Interviewer: A phenylalanine followed by two glycines marks a loop at this site on our target, a bacterial DNA (cytosine-5-)-methyltransferase.

The target reads: MLVLSLFPGIGLLDRGFEDAGFCVVRGPDLIFGGDIRRFRVPAGRFEGIIGGPPCQDFSKARRSAQTGEGGEMLREFVRVVDEAKPQWWLAENVPGVPDIRIEGYSWQRLDLNAAEFGHDQRRLRHVQFGSLDGAPLRIDRRKTPASNATVLANDDRPLAEMAVLQGLPPDFDIPAFTRGALARAIGNGVPYGMAYALAQAVRNRAPGVTLCACSCGRPVTGRRVYYSGACRKRVFDRRRRFVEHPLLDMFRPC

The starting 64-residue minibinder reads: MEKKKLYFFAEGELIEVSIKQGSYQYGDDIIAIFVLSKEDKEEVKKVLKKKGLENKNVKIEVID

A model of the two together, with the target as the first chain:
Amino acid sequence: MLVLSLFPGIGLLDRGFEDAGFCVVRGPDLIFGGDIRRFRVPAGRFEGIIGGPPCQDFSKARRSAQTGEGGEMLREFVRVVDEAKPQWWLAENVPGVPDIRIEGYSWQRLDLNAAEFGHDQRRLRHVQFGSLDGAPLRIDRRKTPASNATVLANDDRPLAEMAVLQGLPPDFDIPAFTRGALARAIGNGVPYGMAYALAQAVRNRAPGVTLCACSCGRPVTGRRVYYSGACRKRVFDRRRRFVEHPLLDMFRPC
Amino acid sequence: MEKKKLYFFAEGELIEVSIKQGSYQYGDDIIAIFVLSKEDKEEVKKVLKKKGLENKNVKIEVID
């Protein structure tokens, strides 16, 4: 049940997986000084690997040919998957990222919008998934209107507004970050509702079995998402607690 | 508060410690580990000592 997180940023994707019942071990990220190129992992210790390798170069093909950094981070993601030999991997990026084809793993692509997962934000993301057993993600999506444009790394909206759009508290802060660094970190994150839905889809990919979204391990039938009202309350309370200690809560023990 | 498992990498090894609460950050050549009590700090130090990793590119800080 260990999941390794690569390029974790401020940990929004990681928090979605943690709330779904995974134990997330965070890898290095350059925003905190860690360098994945020096990072090595033992085989057989992780069920899964999640991450959003930086993809700026793919939206600007000429720049990626000049620097190679966007392609390099994707190669580092693949290298870590090859070293760790997880049962599955999940990558999140902007649209336009190349197919991540890793030998021995299936390949699936989903084009998801944050508006489908409870966010009032039009935010299209490219999710790729591979597994050794070939079982695909099945994800519950709800199309709803969204009033707000995609939160960007260079966004000029108030930080509180950007944070709420990504599923963070309006007073979310990292004291050591400048305003610009904080805005970039918020804008680069996976919106919490999307992260949680992805984590549940990973749990529920086993054929013929749908599990309660509170991560209790109980099956649900029909169109139910939760086994009970108590299960629904637990998920609501977890999302609320995300705001109490943002930095400590990003890296908590299992 | 009940003890839980914290997992982090030090010198290429996956380390497991049993503590009440903590976190970590990677730097360039260092990992900083944050705990909420002196008892948890000593537990982290004990585990690292068994692995031969004490006092090498690891900092452990008690915070409140």
């Amino acid at each position: 049940m260990l999941v390794l997180s690569l390029f974790p940023g401020i940990g929004l994707l990681d928090r979605g997986f943690e709330d779904a019942g995974f134990c997330v071990v965070r890898g290095p990220d350059l925003i905190f000084g860690g360098d994945i190129r020096r990072f090595r992992v033992p085989a057989g210790r992780f069920e899964g690997i999640i991450g959003g390798p930086p993809c700026q170069d793919f939206s600007k093909a000429r720049r990626s040919a000049q620097t190679g950094e966007g392609g390099e981070m994707l190669r580092e993601f693949v290298r870590v998957v090859d070293e760790a030999k997880p049962q599955w991997w999940l990558a999140e990026n902007v649209p336009g990222v190349p197919d991540i084809r890793i030998e021995g793993y299936s390949w699936q692509r989903l084009d998801l919008n944050a508006a489908e997962f409870g966010h009032d934000q039009r935010r299209l993301r490219h999710v790729q998934f591979g597994s050794l057993d070939g079982a695909p993600l099945r994800i519950d999506r709800r199309k709803t209107p969204a009033s707000n444009a995609t939160v960007l790394a260079n966004d000029d909206r108030p930080l509180a507004e950007m944070a709420v759009l990504q599923g963070l508290p309006p007073d979310f802060d990292i004291p050591a970050f400048t305003r610009g660094a904080l805005a970039r970190a918020i804008g680069n994150g996976v919106p919490y509702g999307m992260a949680y839905a992805l984590a549940q889809a990973v749990r529920n990919r086993a054929p013929g079995v749908t599990l309660c979204a509170c991560s209790c391990g109980r099956p649900v039938t029909g169109r139910r998402v939760y086994y009970s009202g108590a299960c629904r309350k637990r998920v609501f309370d977890r999302r609320r607690r995300f705001v109490e200690h943002p930095l400590l809560d990003m890296f908590r023990p299992c | 508060m009940e003890k839980k498992k914290l997992y982090f990498f030090a010198e290429g090894e996956l380390i497991e410690v049993s503590i009440k609460q903590g976190s970590y950050q990677y730097g360039d050549d260092i990992i900083a580990i944050f705990v909420l009590s002196k008892e948890d700090k000593e537990e982290v130090k004990k585990v690292l000592k068994k692995k031969g990793l004490e006092n090498k590119n690891v900092k452990i800080e008690v915070i409140d």

How do they meet?

Designer: All structures and binding outcomes here are computed predictions, based on how a model rates the interface, rather than measurements. The binder's Y7, F9 and L14 cover a hydrophobic patch that includes the target's L2, V25, F39 and F46. Binder residues 4 to 6 lie along the target's tail at P253 and C254. Binder Y24 and Y26 hydrogen-bond to the backbone of target R26, while binder Q25 rests on that loop phenylalanine, F32.

Interviewer: Each step starts from the template, the best design so far. What does the replacement L14Q do?

Designer: It is predicted to diminish binding. L14, on the binder's second strand, lies against target R45 and F46, and the glutamine variant cannot be placed reliably. A polar amide probably suits that aromatic neighbour less well.

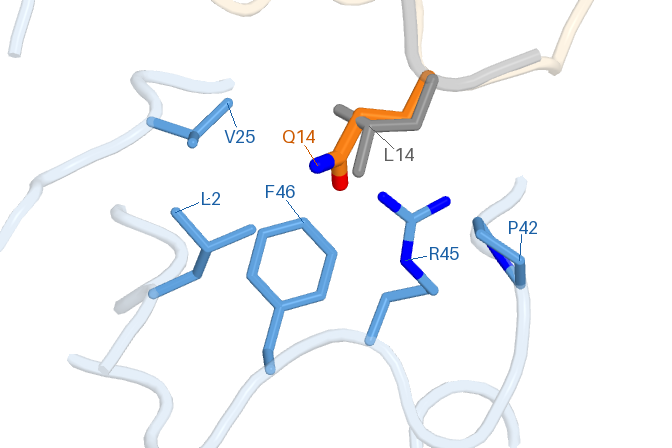
L14Q laid onto the template's pose near target R45 and F46, with the old side chain gray, the new one orange and target residues blue. Throughout, dashed lines are the polar contacts of just the one model drawn; the discussion ignores those that don't recur across predictions.

Interviewer: And F9L+Y26V?

Designer: The pair comes out behind in the prediction. Binder F9 reaches into the hydrophobic patch and Y26 covers target G27 and P28. With both rings gone, the docking is uncertain, and neither replacement can be blamed alone.

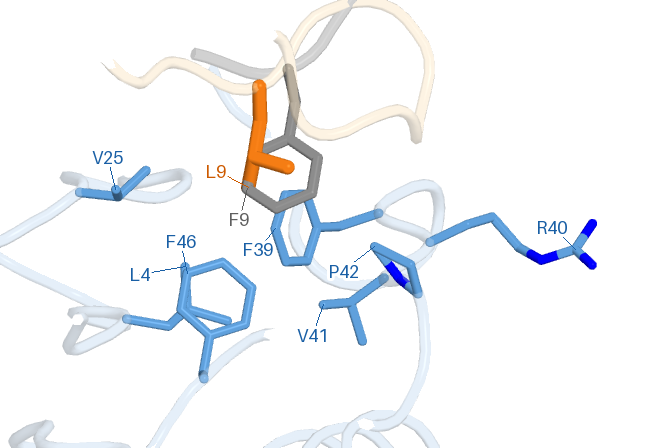
F9L beside target V25, F39 and F46.

Interviewer: What about G27T+L36K?

Designer: Predicted affinity increases, making this the template. Binder T27 only grazes the target's F32 loop, as glycine does, while loop residue K36 gains contact with target L248. Binder Y26 loses its hydrogen bond. Lysine's long side chain may supply useful packing, but the two effects are not separated.

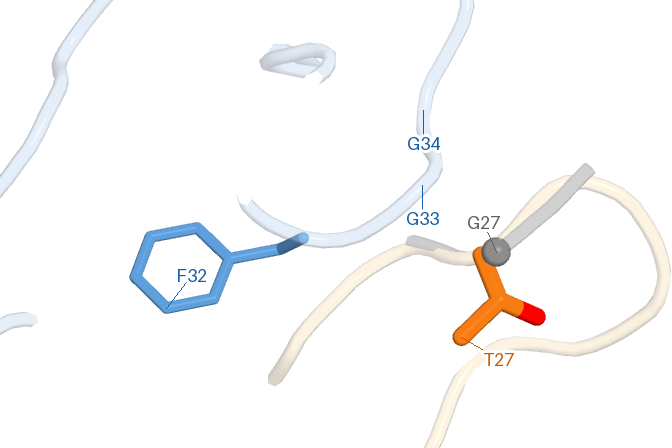
G27T beside target F32, G33 and G34.

Interviewer: How does A32R fare?

Designer: The modelled interface deteriorates. Neither side chain at this fourth-strand position keeps in touch with the target, so the contacts offer no explanation.

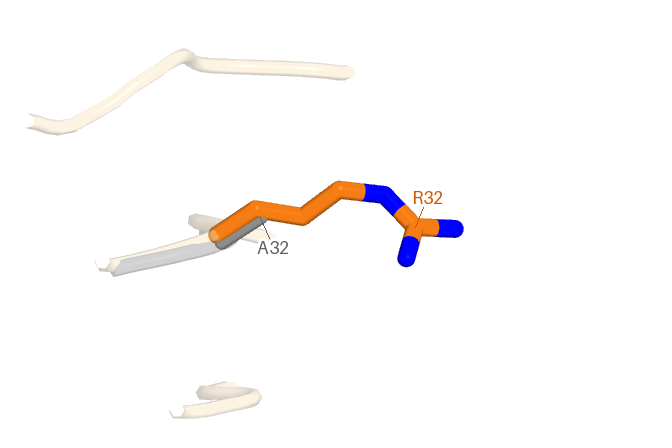
A32R, with no target residue close enough to draw.

Interviewer: What happens with L14D+S23W?

Designer: This variant is predicted to bind more weakly, and its placement is unclear. In the template, L14 meets target R45 and F46, and S23 meets target L248. Charge beside the hydrophobic patch or tryptophan's bulk could be responsible.

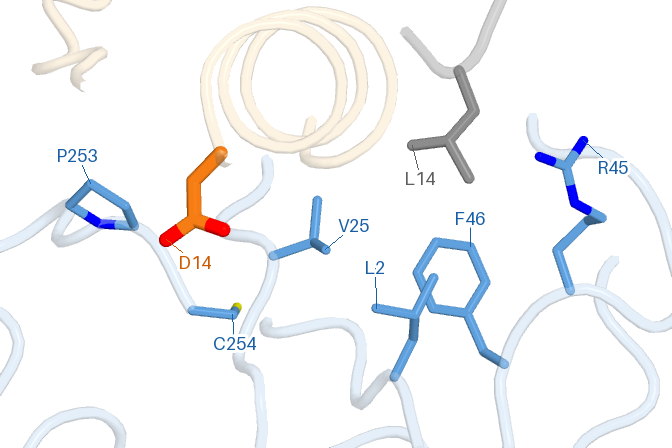
L14D laid onto the template's pose near target R45 and F46.

Interviewer: And L14V+K20R+S23E?

Designer: Predicted affinity decreases sharply. The same two packing positions change, along with a loop lysine that just brushes target P253, and no dependable arrangement emerges. Every variant lacking L14 falls behind, suggesting that leucine's reach and hydrophobicity matter, though only L14Q isolates the position.

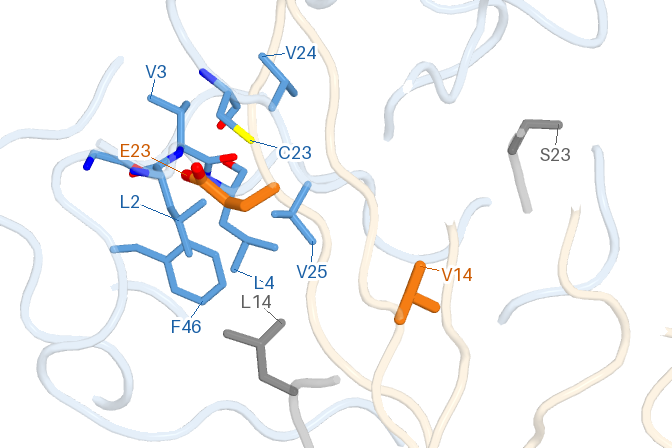
L14V+S23E laid onto the template's pose, with target L2, V25 and F46.

Interviewer: What does Y24N+Q25V+I63M give?

Designer: It comes out far behind in the prediction. The template's Y24 packs and hydrogen-bonds with target R26, Q25 leans on target F32, and I63 hardly reaches target L248. Shortening two neighbouring third-strand residues may remove support, but the variant's position is too uncertain to tell.

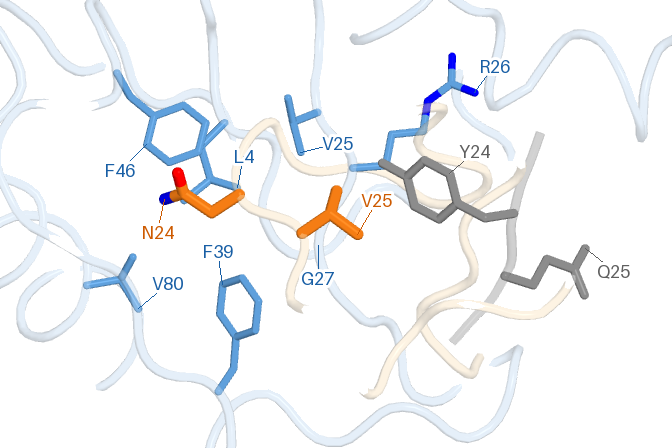
Y24N+Q25V laid onto the template's pose, with target V25, R26 and G27.

Interviewer: How about Y7F+F9Y+Y24S?

Designer: This step is predicted to diminish binding greatly, leaving no trustworthy pose. Binder Y7, against target L2, C23 and V25, loses a hydroxyl, F9 gains one in hydrophobic surroundings, and Y24 loses the ring lying on target R26. Any of these could contribute.

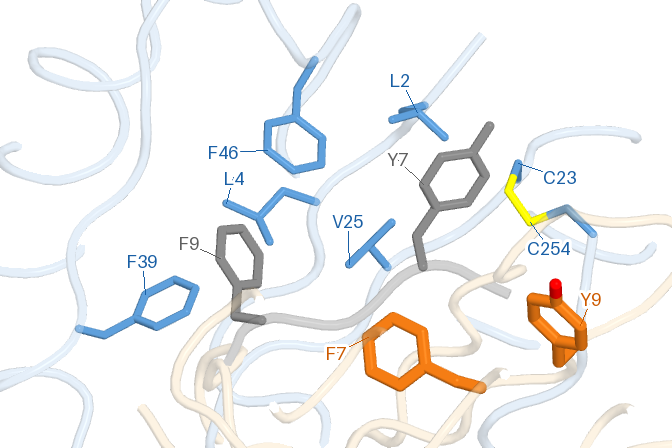
Y7F+F9Y laid onto the template's pose near target L2, V25, F39 and F46.

Interviewer: And K5P+F9Y+S23A?

Designer: The modelled interface deteriorates severely, with no convincing docking. Binder K5 shares a backbone hydrogen bond with target C254, and proline, lacking an amide hydrogen, could disrupt that pairing. F9Y again brings a hydroxyl to the patch, and S23A trims a residue touching target L248, so the cause stays ambiguous.

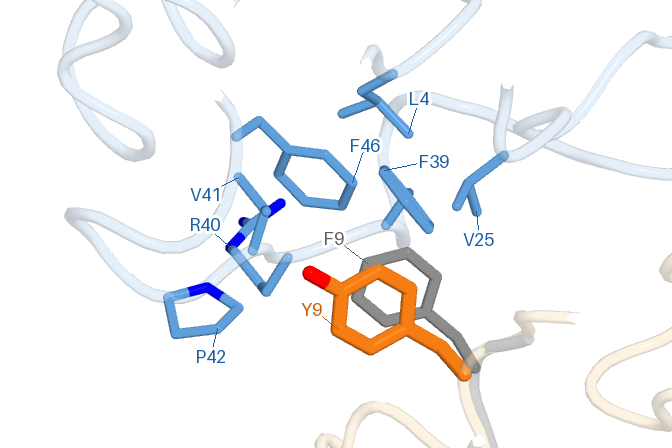
F9Y among target L4, V25, F39 and F46.

Interviewer: What comes of F9I+I31P+E61K?

Designer: The trio is predicted to boost binding and becomes the template. Binder I9 keeps target F39 and F46 but gives up L4, V25 and V41, while binder Y26 now also reaches F39. Positions 31 and 61 make no lasting target contact before or after. Repacking around F39 may help, as may changes within the binder's fold.

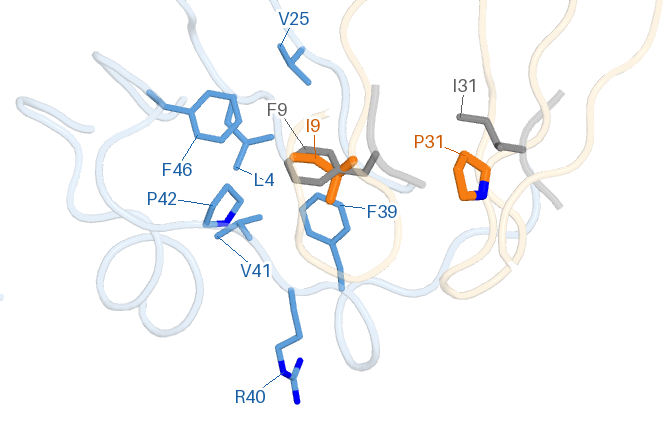
F9I+I31P, with target F39, V41 and F46.

Interviewer: What about I19F+Y26F?

Designer: Predicted affinity decreases. Binder residue 19 shifts from target F251 to P253, while F26 keeps tyrosine's packing partners and adds target R26. Elsewhere, binder Y7 loses target V25, and binder D28 loses its backbone bond to target G33, perhaps because the binder sits differently.

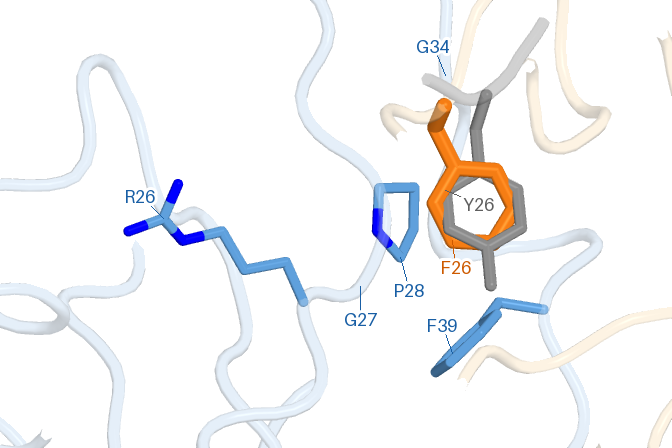
Y26F beside target R26, G27, P28 and F39.

Interviewer: And Y7K+Y24V+T27G?

Designer: That combination is predicted to bind more weakly. Binder K7 retains target L2, C23 and V25 but loses C254. V24 only skims target R26, without the hydrogen bond, and position 27 stays marginal. Binder I9 gains target V41, but L14 loses target F46. Removing two aromatic rings plausibly costs too much packing.

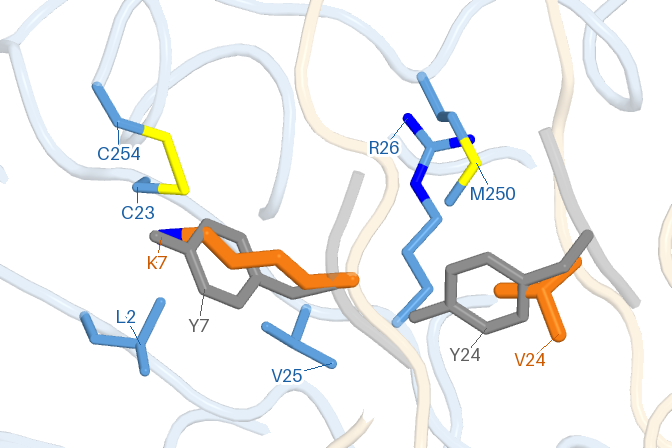
Y7K+Y24V near target L2, C23, V25 and R26.

Interviewer: What does Y24L do alone?

Designer: It comes out ahead in the prediction and is carried forward. Leucine still lies against target R26, though without tyrosine's hydrogen bond. Binder Y26 now bonds to that backbone, and binder D28 adds a backbone bond to target D35. Enough bulk to cover R26 seems more important here than a hydroxyl.

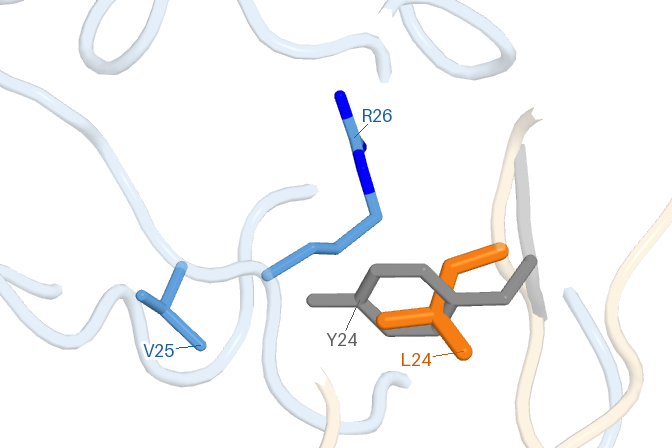
Y24L beside target V25 and R26.

Interviewer: And L24Y+I30V+V58I?

Designer: The modelled interface improves, giving a new template. Binder Y24 regains its bond to target R26, Y26 gives its own up, and I9 picks up target V41. Positions 30 and 58 have no persistent target contact either way. Since restoring tyrosine alone would undo the previous gain, I30V, V58I or both probably help, in a way the contacts don't reveal.

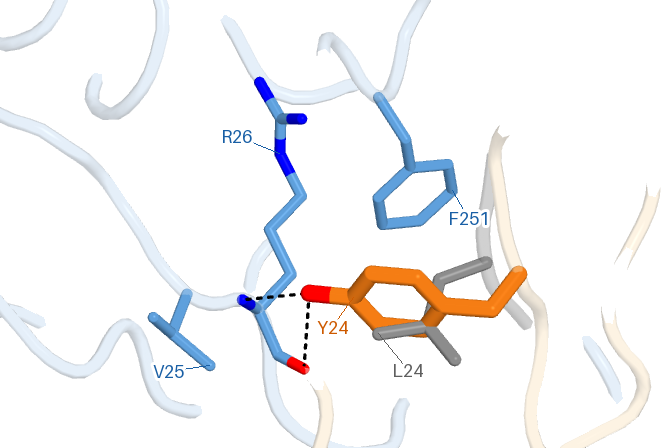
L24Y near target V25, R26 and F251.

Interviewer: How does E2K+S18N+A32R compare?

Designer: Predicted affinity is about level, so the template stays. Binder R32 gains a hydrogen bond to the backbone of target F32, while positions 2 and 18 remain off the interface.

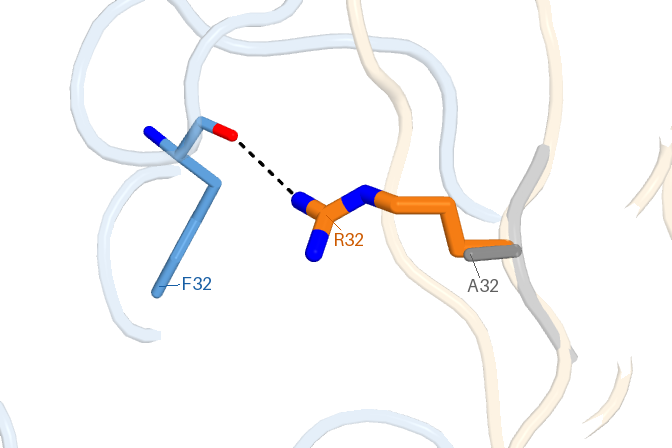
A32R beside target F32, with the old binder laid onto the new pose.

Interviewer: And A32R alone on this template?

Designer: The prediction is essentially unchanged, and the replacement is not kept. The same hydrogen bond appears, perhaps offset by the cost of immobilizing a flexible arginine. On neither template does it help.

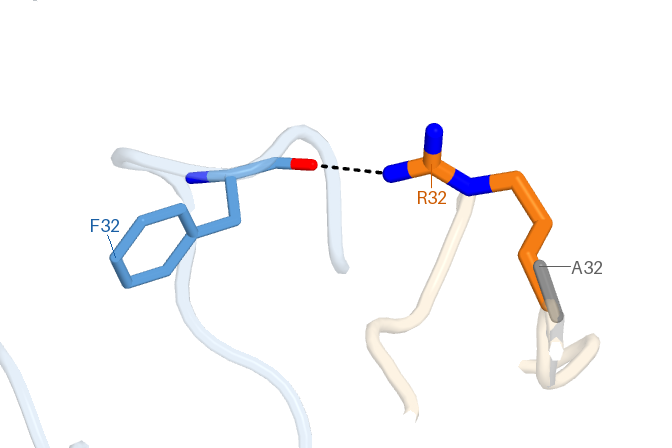
A32R beside target F32.

Interviewer: Which design is best overall?

Designer: The one from the L24Y+I30V+V58I step, which is predicted to bind far more tightly than the start. Altogether it carries F9I+G27T+I30V+I31P+L36K+V58I+E61K.

Its sequence is: MEKKKLYFIAEGELIEVSIKQGSYQYTDDVPAIFVKSKEDKEEVKKVLKKKGLENKNIKIKVID

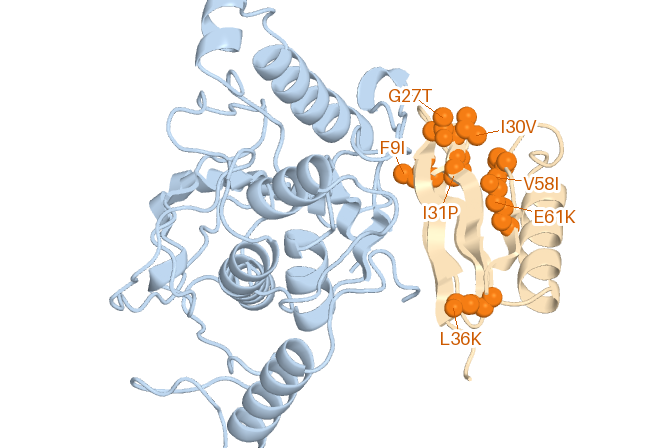
The final complex, with the target pale blue, the binder pale orange and side chains that differ from the start as orange spheres.

Interviewer: So what does this target want from a binder?

Designer: The predictions favor hydrophobic cover flanked by backbone hydrogen bonds. Binder Y7 covers target L2, C23 and V25, while I9 and L14 between them cover target F39, V41 and F46. Binder position 24 suits leucine or tyrosine against target R26, with Q25 on target F32 and Y26 over target G27, P28 and F39. At the edges, binder K5 pairs with the backbone of target C254, and D28 with that of target G33 and D35. D28 also forms a salt bridge with target R38, though it sits near the like charge of D35.

The predictions argue against a polar residue at binder position 14. Less certainly, because the replacements come in groups, they disfavor tyrosine at 9, proline at 5 and small side chains at 24. An added hydrogen bond alone is no assurance of higher predicted affinity.